Target, a DUF2470 domain-containing protein (the sequence may be one domain of it): MSGHRPDPGGPAIRSRNSRTSIPTTAEASAWAEVLVRRRLLHATVLAPSGQWLVQTSSQAPVRVLDGPADMVDLAADIQHHTRTTRTRTR
Starting binder, a 93-residue minibinder: SFYIPSAQQREIRKEIKKVVKRLSSGIDLSEKEIKELEYLLYYLYFQVSKNKNFLEENGLDKKEIKKYLRFIKSKMSKNKKIKYLIEDVLEKL

A model of the two together, with the target as the first chain:
Amino acid sequence: MSGHRPDPGGPAIRSRNSRTSIPTTAEASAWAEVLVRRRLLHATVLAPSGQWLVQTSSQAPVRVLDGPADMVDLAADIQHHTRTTRTRTR
Amino acid sequence: SFYIPSAQQREIRKEIKKVVKRLSSGIDLSEKEIKELEYLLYYLYFQVSKNKNFLEENGLDKKEIKKYLRFIKSKMSKNKKIKYLIEDVLEKL
Repeated sequence: MSGHRPDPGGPAIRSRNSRTSIPTTAEASAWAEVLVRRRLLHATVLAPSGQWLVQTSSQAPVRVLDGPADMVDLAADIQHHTRTTRTRTR
Repeated sequence: SFYIPSAQQREIRKEIKKVVKRLSSGIDLSEKEIKELEYLLYYLYFQVSKNKNFLEENGLDKKEIKKYLRFIKSKMSKNKKIKYLIEDVLEKL
């Protein structure tokens, strides 16, 4: 059974084969906003240093992400976990 | 990426005072101690950006914390990363 489904609209745009560079800050910011809005993260803060400070729940440790790629990787991990834990029916 | 260690998250006053004490004694911070200070500053930035009343809600005196941060900044002016992190935290306080 294929688990390939569209996820809720992350703004992530995965350029096919045309990109060898890291994701942009704007792309990472869009993902950070989506994850908080959907309550998959409790809070995110972009520090002036360009690092993301994220917390999964109000009691969780704060995690420091060094750049946009780390933020997008986190979003992908959360998306994968969410997909694998869903129930199909009641 | 990395998680901020629990000491920097739960013992803010103790960790700041430890740094102040070492710098007051004229002792330069080690690379490990500088990294621990960075962790503390990131944590403070996160919490006060999220909730400007964070210090008061956690029983921390804002004037005292500002005083310590300004002292650390003055003693560590050659470390631009620490200097800028402190300035960012102070701006949020």

The site on the target is built mainly from strands, with A43, V45, L46, A47, L53, V54, V64 and L65 supplying a largely hydrophobic surface and Q51, Q55 and R63 adding polar groups. Loop residues P48, S49, A60, P61, V62 and D66 border it, and D70 lies on a helix nearby. The starting binder meets this surface with two elements. Its N-terminal loop runs alongside the target's V62 to L65 stretch, where the backbones of binder F2 and I4 hydrogen-bond with the backbones of target V64 and V62. Its third helix places Y42, Y43, Y45, F46, S49 and K50 over the strands, while D88, on the sixth helix, touches target P48.

Structures and outcomes alike are computed: a structure prediction model's interface score, not a laboratory assay, decides how each variant is labelled. In each round the variant is compared with the reference, meaning the best design so far.

Round 1 makes a single mutation, N51K. It appears to have no effect on predicted binding to the target, and the reference is unchanged. Binder N51 sits in a loop and has no steady contact with the target, and neither does the lysine. Adding a positive charge here probably matters little because nothing on the target is close enough to respond to it.

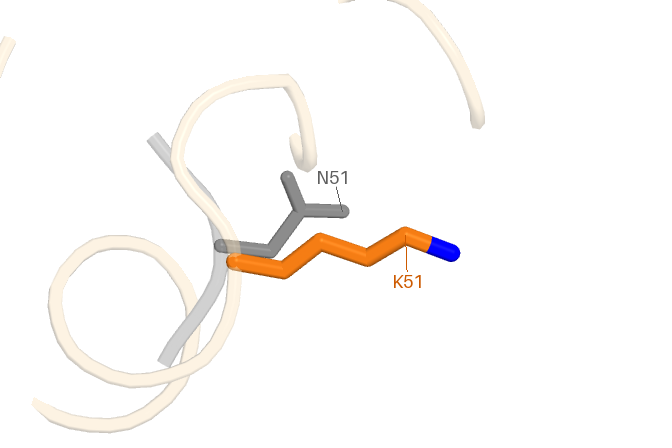
Close-up of N51K on the binder, with the old side chain in gray and the new one in orange; no target residue (blue) is close enough to be drawn. Each close-up shows one of several predicted models, with close polar atoms joined by dashes; the description keeps to bonds found in a majority of the models.

Round 2 combines F2Y + E11N. The change seems to hurt predicted binding, so the reference stays. F2, in the N-terminal loop, touches target V64 and pairs with it through the backbone; E11, in a loop, has no steady contact. The variant's interface is not modelled confidently, so its new contacts cannot be read. Nor can the loss be assigned to either mutation.

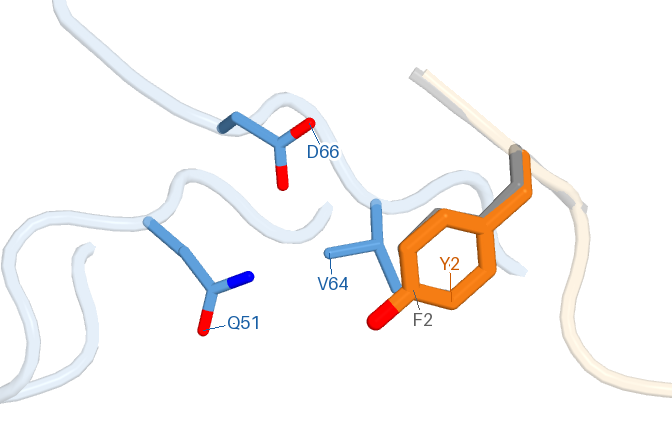
Close-up of F2Y on the binder beside target residues Q51, V64 and D66.

Round 3 keeps F2Y but pairs it with V48L. In silico, F2Y + V48L should raise affinity for the target, and both mutations pass into the reference. Y2 retains the contact with target V64 and the backbone hydrogen bond, which is plausible since tyrosine keeps the aromatic ring. L48, on helix 3, has no steady target contact, just like the valine before it. The listed contacts therefore do not explain the gain, though the round does show that F2Y is tolerated in a stronger predicted design.

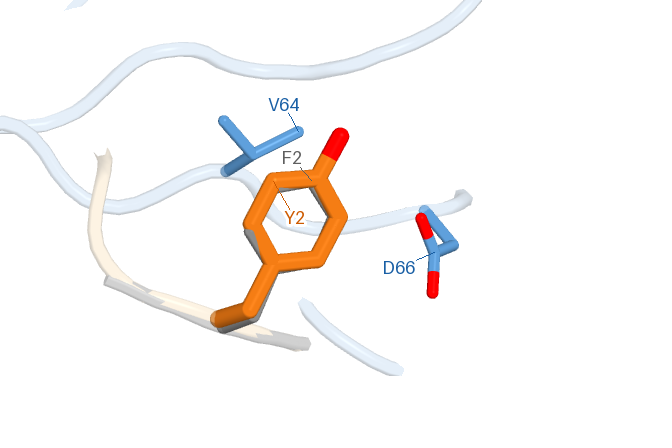
Close-up of F2Y on the binder beside target residues V64 and D66.

Round 4 tries S1Y + K50R + D88Q; predicted binding to the target drops sharply, per model, and the reference stands. In the reference, loop residue S1 hydrogen-bonds to target R63 and touches L65, K50 on helix 3 touches A43 and hydrogen-bonds to Q55, and D88 touches P48. The variant's placement is too uncertain to show what replaces these contacts. One possible strain is size, since tyrosine is much bulkier than serine, but three mutations arrive together and none can be singled out.

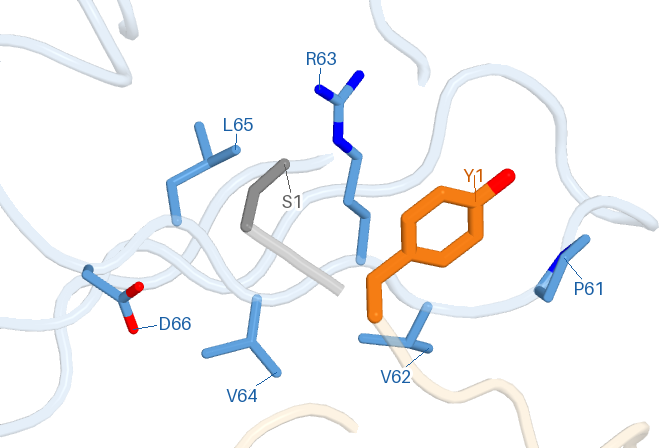
Close-up of S1Y, with the variant laid onto the earlier design's pose, near target residues P61, V62, R63, V64, L65 and D66.

Round 5 tests F46L alone. Following it, this binder is predicted to bind the target far more weakly, and F46 is retained. This helix 3 phenylalanine lies at the centre of the interface, touching target A43, V45, L53, Q55 and V62. Leucine is also hydrophobic but smaller and without an aromatic ring, so it probably fills the space between these residues less well. The model gives no reliable picture of the leucine's own contacts.

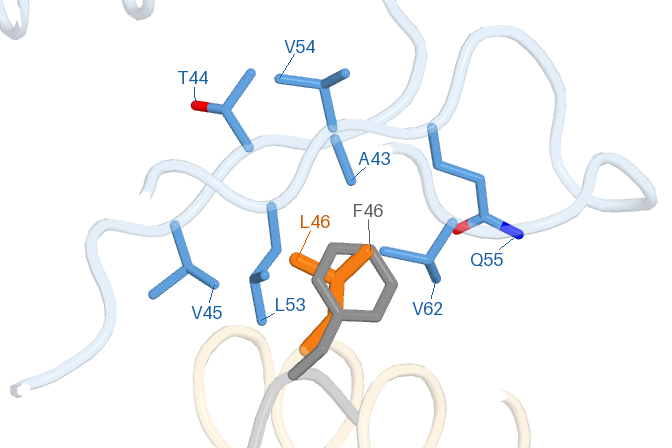
Close-up of F46L on the binder among target residues A43, T44, V45, L53, V54, Q55 and V62.

Round 6 joins I4A + Q9E. The pair appears to impair predicted binding to the target severely, and neither mutation is kept. I4, in the N-terminal loop, touches target V62 and V64 as well as pairing with V62 through its backbone; Q9, on helix 1, touches P61. Alanine offers far less hydrophobic surface to the two valines, a likely contributor, though Q9E may share the blame. The variant's contacts are not confidently resolved.

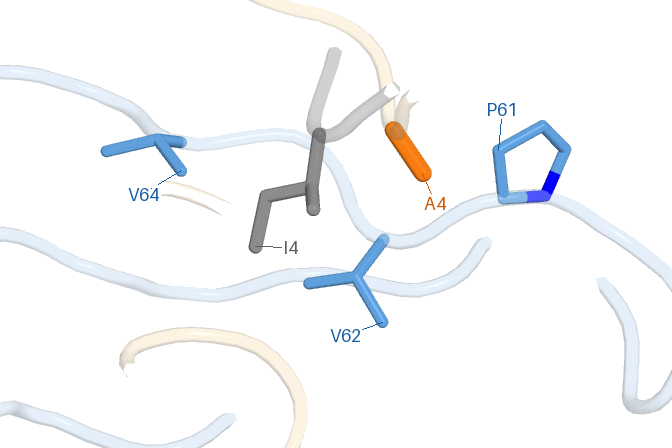
Close-up of I4A on the binder beside target residues P61, V62 and V64.

Round 7 makes one mutation, Y3D. The change seems to help predicted binding, and D3 joins the reference. Y3, in the N-terminal loop, touches target P61 and R63; D3 keeps the contact with P61 and forms a salt bridge with R63. Opposite charges offer a natural reason for the gain. Nearby, binder Q9 gains a hydrogen bond to the backbone of target V62, while S1 exchanges its hydrogen bond to R63 for simple contact.

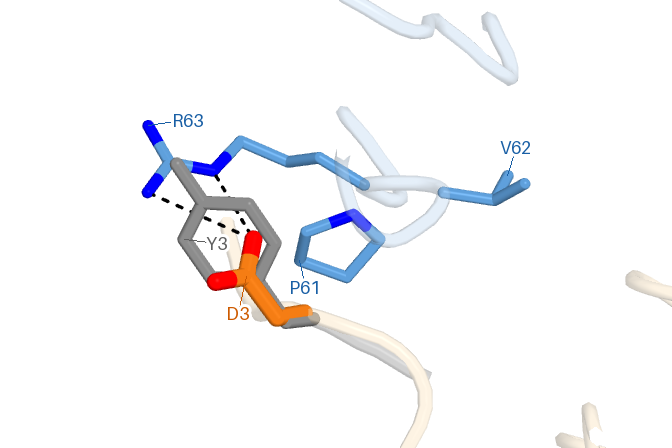
Close-up of Y3D on the binder beside target residues P61, V62 and R63.

Round 8 brings S1D + D3S + Y45K. In silico, the combination should lower affinity for the target by a wide margin, so the reference holds. It removes the acid that pairs with target R63 while placing another at position 1, which had touched R63 and L65. On helix 3, Y45 had covered V45, A47 and P48. A charged lysine looks poorly suited to that mostly nonpolar patch, but the mutations are not separated and the new interface is unclear.

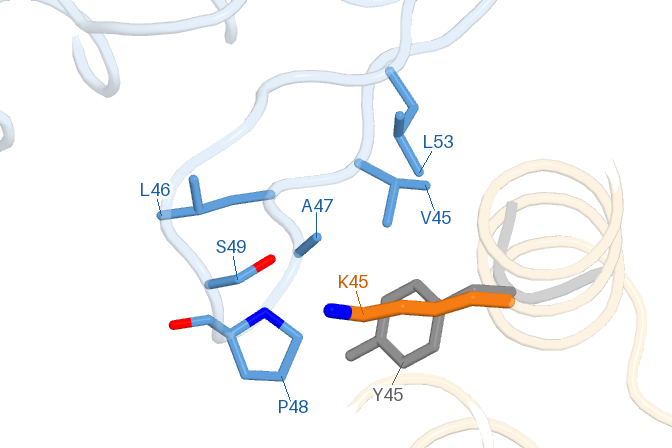
Close-up of Y45K, with the variant laid onto the earlier design's pose, near target residues V45, L46, A47, P48, S49 and L53.

Round 9 tries Q9W alone; predicted binding to the target drops steeply, per model, and Q9 remains. In the reference, this helix 1 side chain touches target P61 and hydrogen-bonds to the backbone of V62. Tryptophan is much bulkier and lacks glutamine's amide, so it probably cannot reproduce that compact polar contact. Where the new ring settles is not confidently predicted.

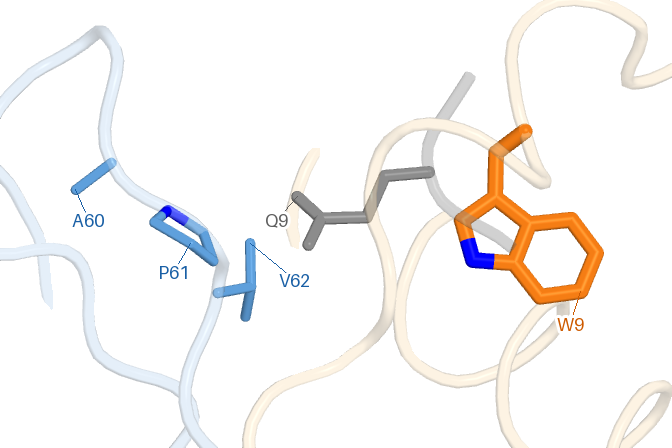
Close-up of Q9W on the binder beside target residues A60, P61 and V62.

Round 10 combines S1V + D3E + F46M. Following these mutations, this binder is predicted to bind the target far more weakly, and the reference is unchanged. D3E preserves the negative charge opposite target R63 but lengthens the side chain. F46M replaces an aromatic ring with a flexible chain amid A43, V45, L53, Q55 and V62, which may weaken the central packing. With S1V present too, and no dependable model of the new contacts, the cause stays open.

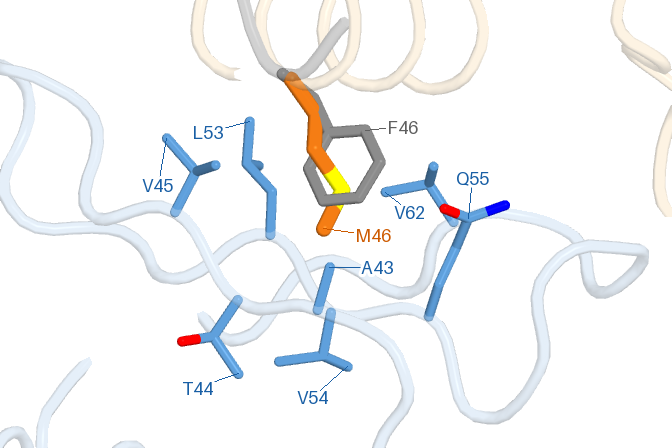
Close-up of F46M on the binder among target residues A43, T44, V45, L53, V54, Q55 and V62.

Round 11 groups F46L + S49V + D88E. The set appears to impair predicted binding to the target greatly, leaving the reference in place. F46L also fails alone in round 5, against an earlier reference, so lost aromatic packing is a reasonable suspect here. S49, also on helix 3, touches target V45, and D88 touches P48. The effects of S49V and D88E cannot be separated, and the variant's interface is not reliably modelled.

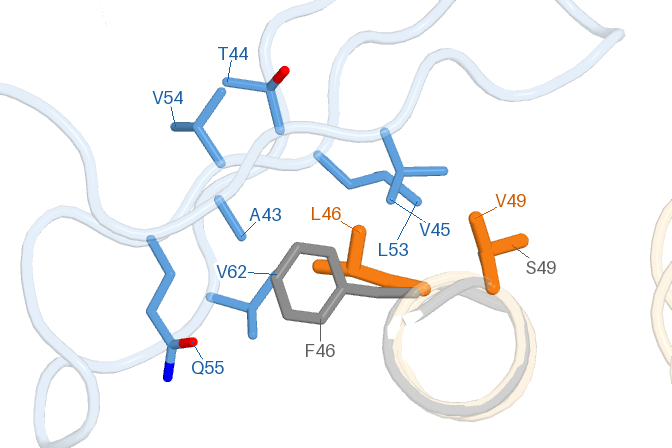
Close-up of F46L + S49V, with the variant laid onto the earlier design's pose, among target residues A43, T44, V45, L53, V54, Q55 and V62.

Round 12 pairs I4T + F46L. The change seems to hurt predicted binding, and the reference stays. This time the contacts are visible: T4 has no steady one, and L46 touches A43, T44 and V45 but loses L53, Q55 and V62. The whole binder shifts, costing S1 its contacts with R63 and L65 and Y2 its backbone bond with V64. Y45 reaches L53 and Q47 hydrogen-bonds to Q55, apparently without making up the difference. Smaller or more polar side chains at these two positions may anchor the binder less firmly.

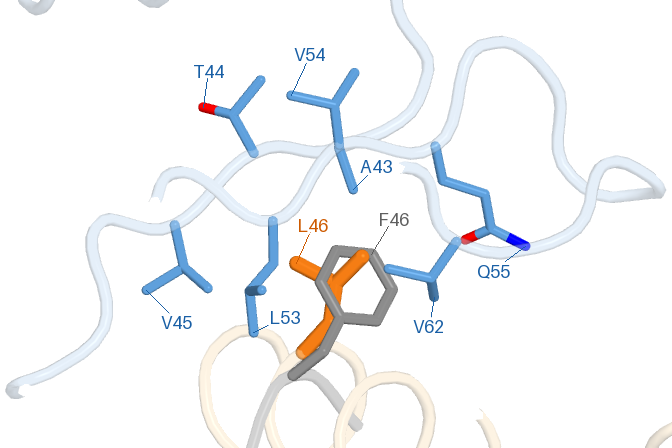
Close-up of F46L on the binder among target residues A43, T44, V45, L53, V54, Q55 and V62.

Round 13 isolates D88Q. In silico, this mutation should lower affinity for the target substantially, so D88 is kept. Yet Q88 still touches target P48, and the model even adds contacts: Y42 with A47 and S49, and Y84 with P48. The mutation removes a negative charge, but no charged target partner is seen at this position. The contacts leave the loss unexplained.

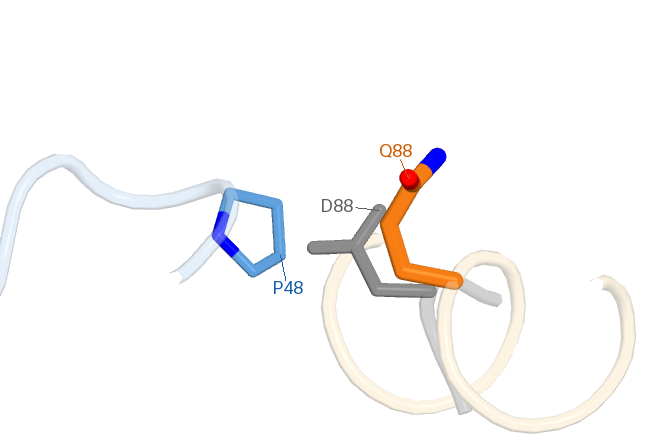
Close-up of D88Q on the binder beside target residue P48.

Round 14 tries D3E + Y42K + K50P; predicted binding to the target falls heavily, per model, and none of the three is adopted. Y42, on helix 3, hydrogen-bonds to target Q51 and touches L53 and V64. Replacing its ring with a charged chain probably suits those hydrophobic neighbours poorly. K50P, however, puts a proline into a helix, which can disturb the helix itself, so the damage may have more than one source. No confident new contacts are available.

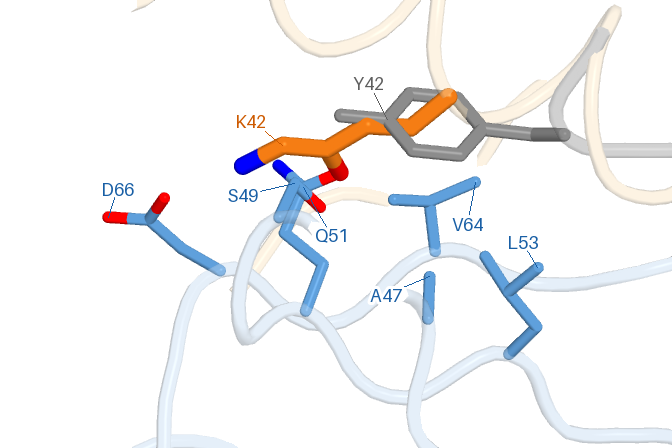
Close-up of Y42K on the binder among target residues A47, S49, Q51, L53, V64 and D66.

Round 15 combines Q9P + F46L. Following the pair, this binder is predicted to bind the target far more weakly, and the reference remains. P9 has no steady contact, so the touch on P61 and the hydrogen bond to the V62 backbone both disappear; proline has no side-chain amide to supply that bond. L46 keeps A43, V45 and Q55 and adds T44, but loses L53 and V62. The binder again shifts, and S1 and Y2 lose the same contacts as in round 12.

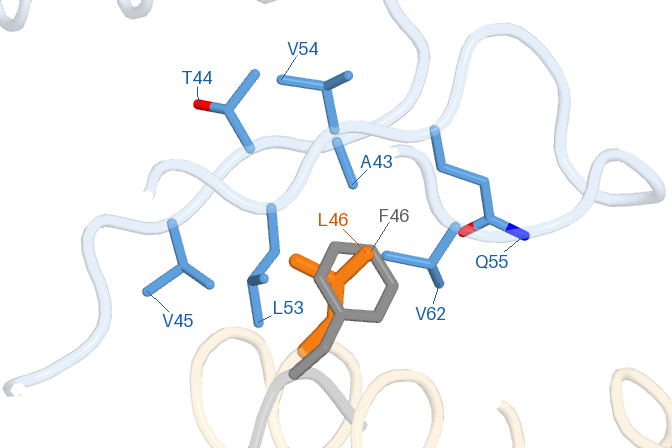
Close-up of F46L on the binder among target residues A43, T44, V45, L53, V54, Q55 and V62.

Round 16 joins D3Q + F46Y + K50A. The trio appears to impair predicted binding to the target badly, and the reference is retained. D3Q gives up the charge that pairs with target R63, K50A removes the group that hydrogen-bonds to Q55, and F46Y adds a polar hydroxyl in a mostly hydrophobic setting. Each is a plausible cost, but neither the combination nor its unclear interface shows which matters.

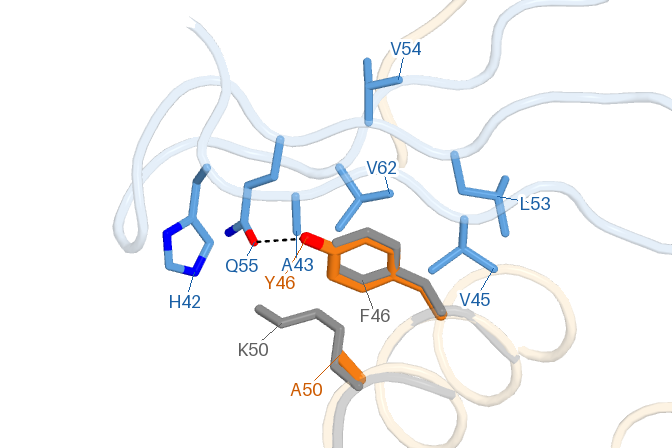
Close-up of F46Y + K50A on the binder among target residues H42, A43, V45, L53, V54, Q55 and V62.

Round 17 brings Y42F + K50T + K52P. The change seems to help predicted binding, and all three enter the reference. F42 loses the hydrogen bond to target Q51 but still touches Q51, L53 and V64. T50 makes only slight contact with A43 and V45, giving up the bond to Q55, and P52, in a loop, has no steady contact, as before. Meanwhile Y45 gains L53 and F46 gains V54. Greater hydrophobic contact may outweigh the lost polar bonds, though the three mutations are not tested apart.

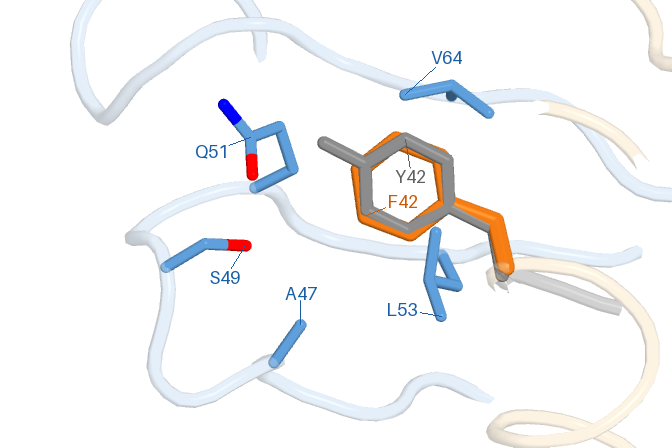
Close-up of Y42F on the binder among target residues A47, S49, Q51, L53 and V64.

Round 18 returns position 3 to its original residue with D3Y. In silico, this should not alter affinity for the target appreciably, so the reference keeps D3. Y3 still touches P61 and R63 but has no salt bridge. In this background, aromatic contact may roughly compensate for the lost charge pairing, which makes the advantage of aspartate seen in round 7 look dependent on context.

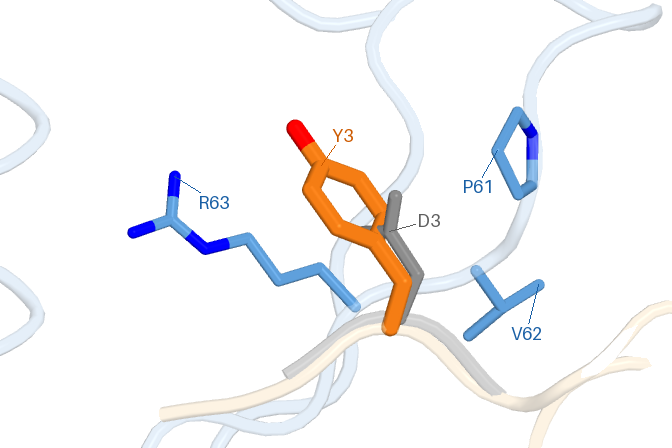
Close-up of D3Y on the binder beside target residues P61, V62 and R63.

The best design overall is the reference set in round 17, carrying F2Y, Y3D, Y42F, V48L, K50T and K52P. It is predicted to bind far more strongly than the starting binder.

Final binder: SYDIPSAQQREIRKEIKKVVKRLSSGIDLSEKEIKELEYLLFYLYFQLSTNPNFLEENGLDKKEIKKYLRFIKSKMSKNKKIKYLIEDVLEKL

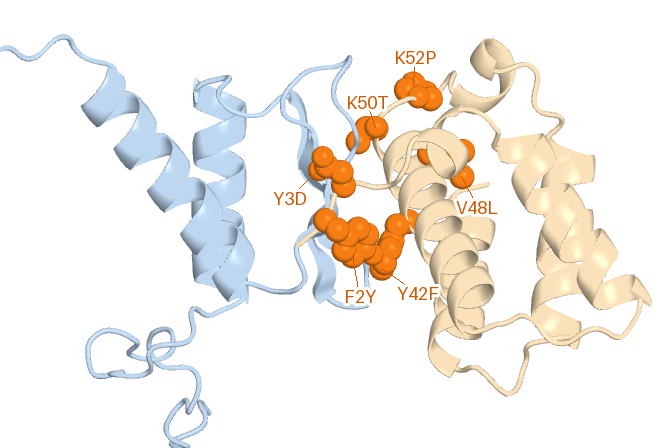
The whole final complex, with the target in pale blue, the binder in pale orange, and the side chains that differ from the start shown as orange spheres.

Taken together, the predictions favor a binder that lays an aromatic helix across the target's hydrophobic strands and an extended loop along V62 to L65. Position 46 is the clearest requirement: phenylalanine reaches A43, V45, L53, V54, Q55 and V62, leucine fails alone, and methionine and tyrosine appear only in losing combinations. Position 42 accepts phenylalanine in the best design, while lysine occurs in a poor combination. An aromatic residue at 45 fits the patch around V45, A47, P48 and L53, and lysine there is a doubtful choice.

In the loop, an aromatic side chain at 2 and isoleucine at 4 accompany the backbone pairing with V64 and V62; alanine and threonine at 4 occur only in losing sets. Position 3 can use aspartate to pair with R63 or tyrosine to touch P61 and R63, whereas serine, glutamine and glutamate lack support. Glutamine at 9 is favored for its side-chain bond to the V62 backbone, and tryptophan should be avoided. Aspartate at 88 is worth keeping, although the contacts do not say why. Small serines at 1 and 49 remain the safer choice, as every replacement tried comes in a losing combination. Position 50 is less settled: threonine belongs to a winning set, while arginine, proline and alanine belong to losing ones.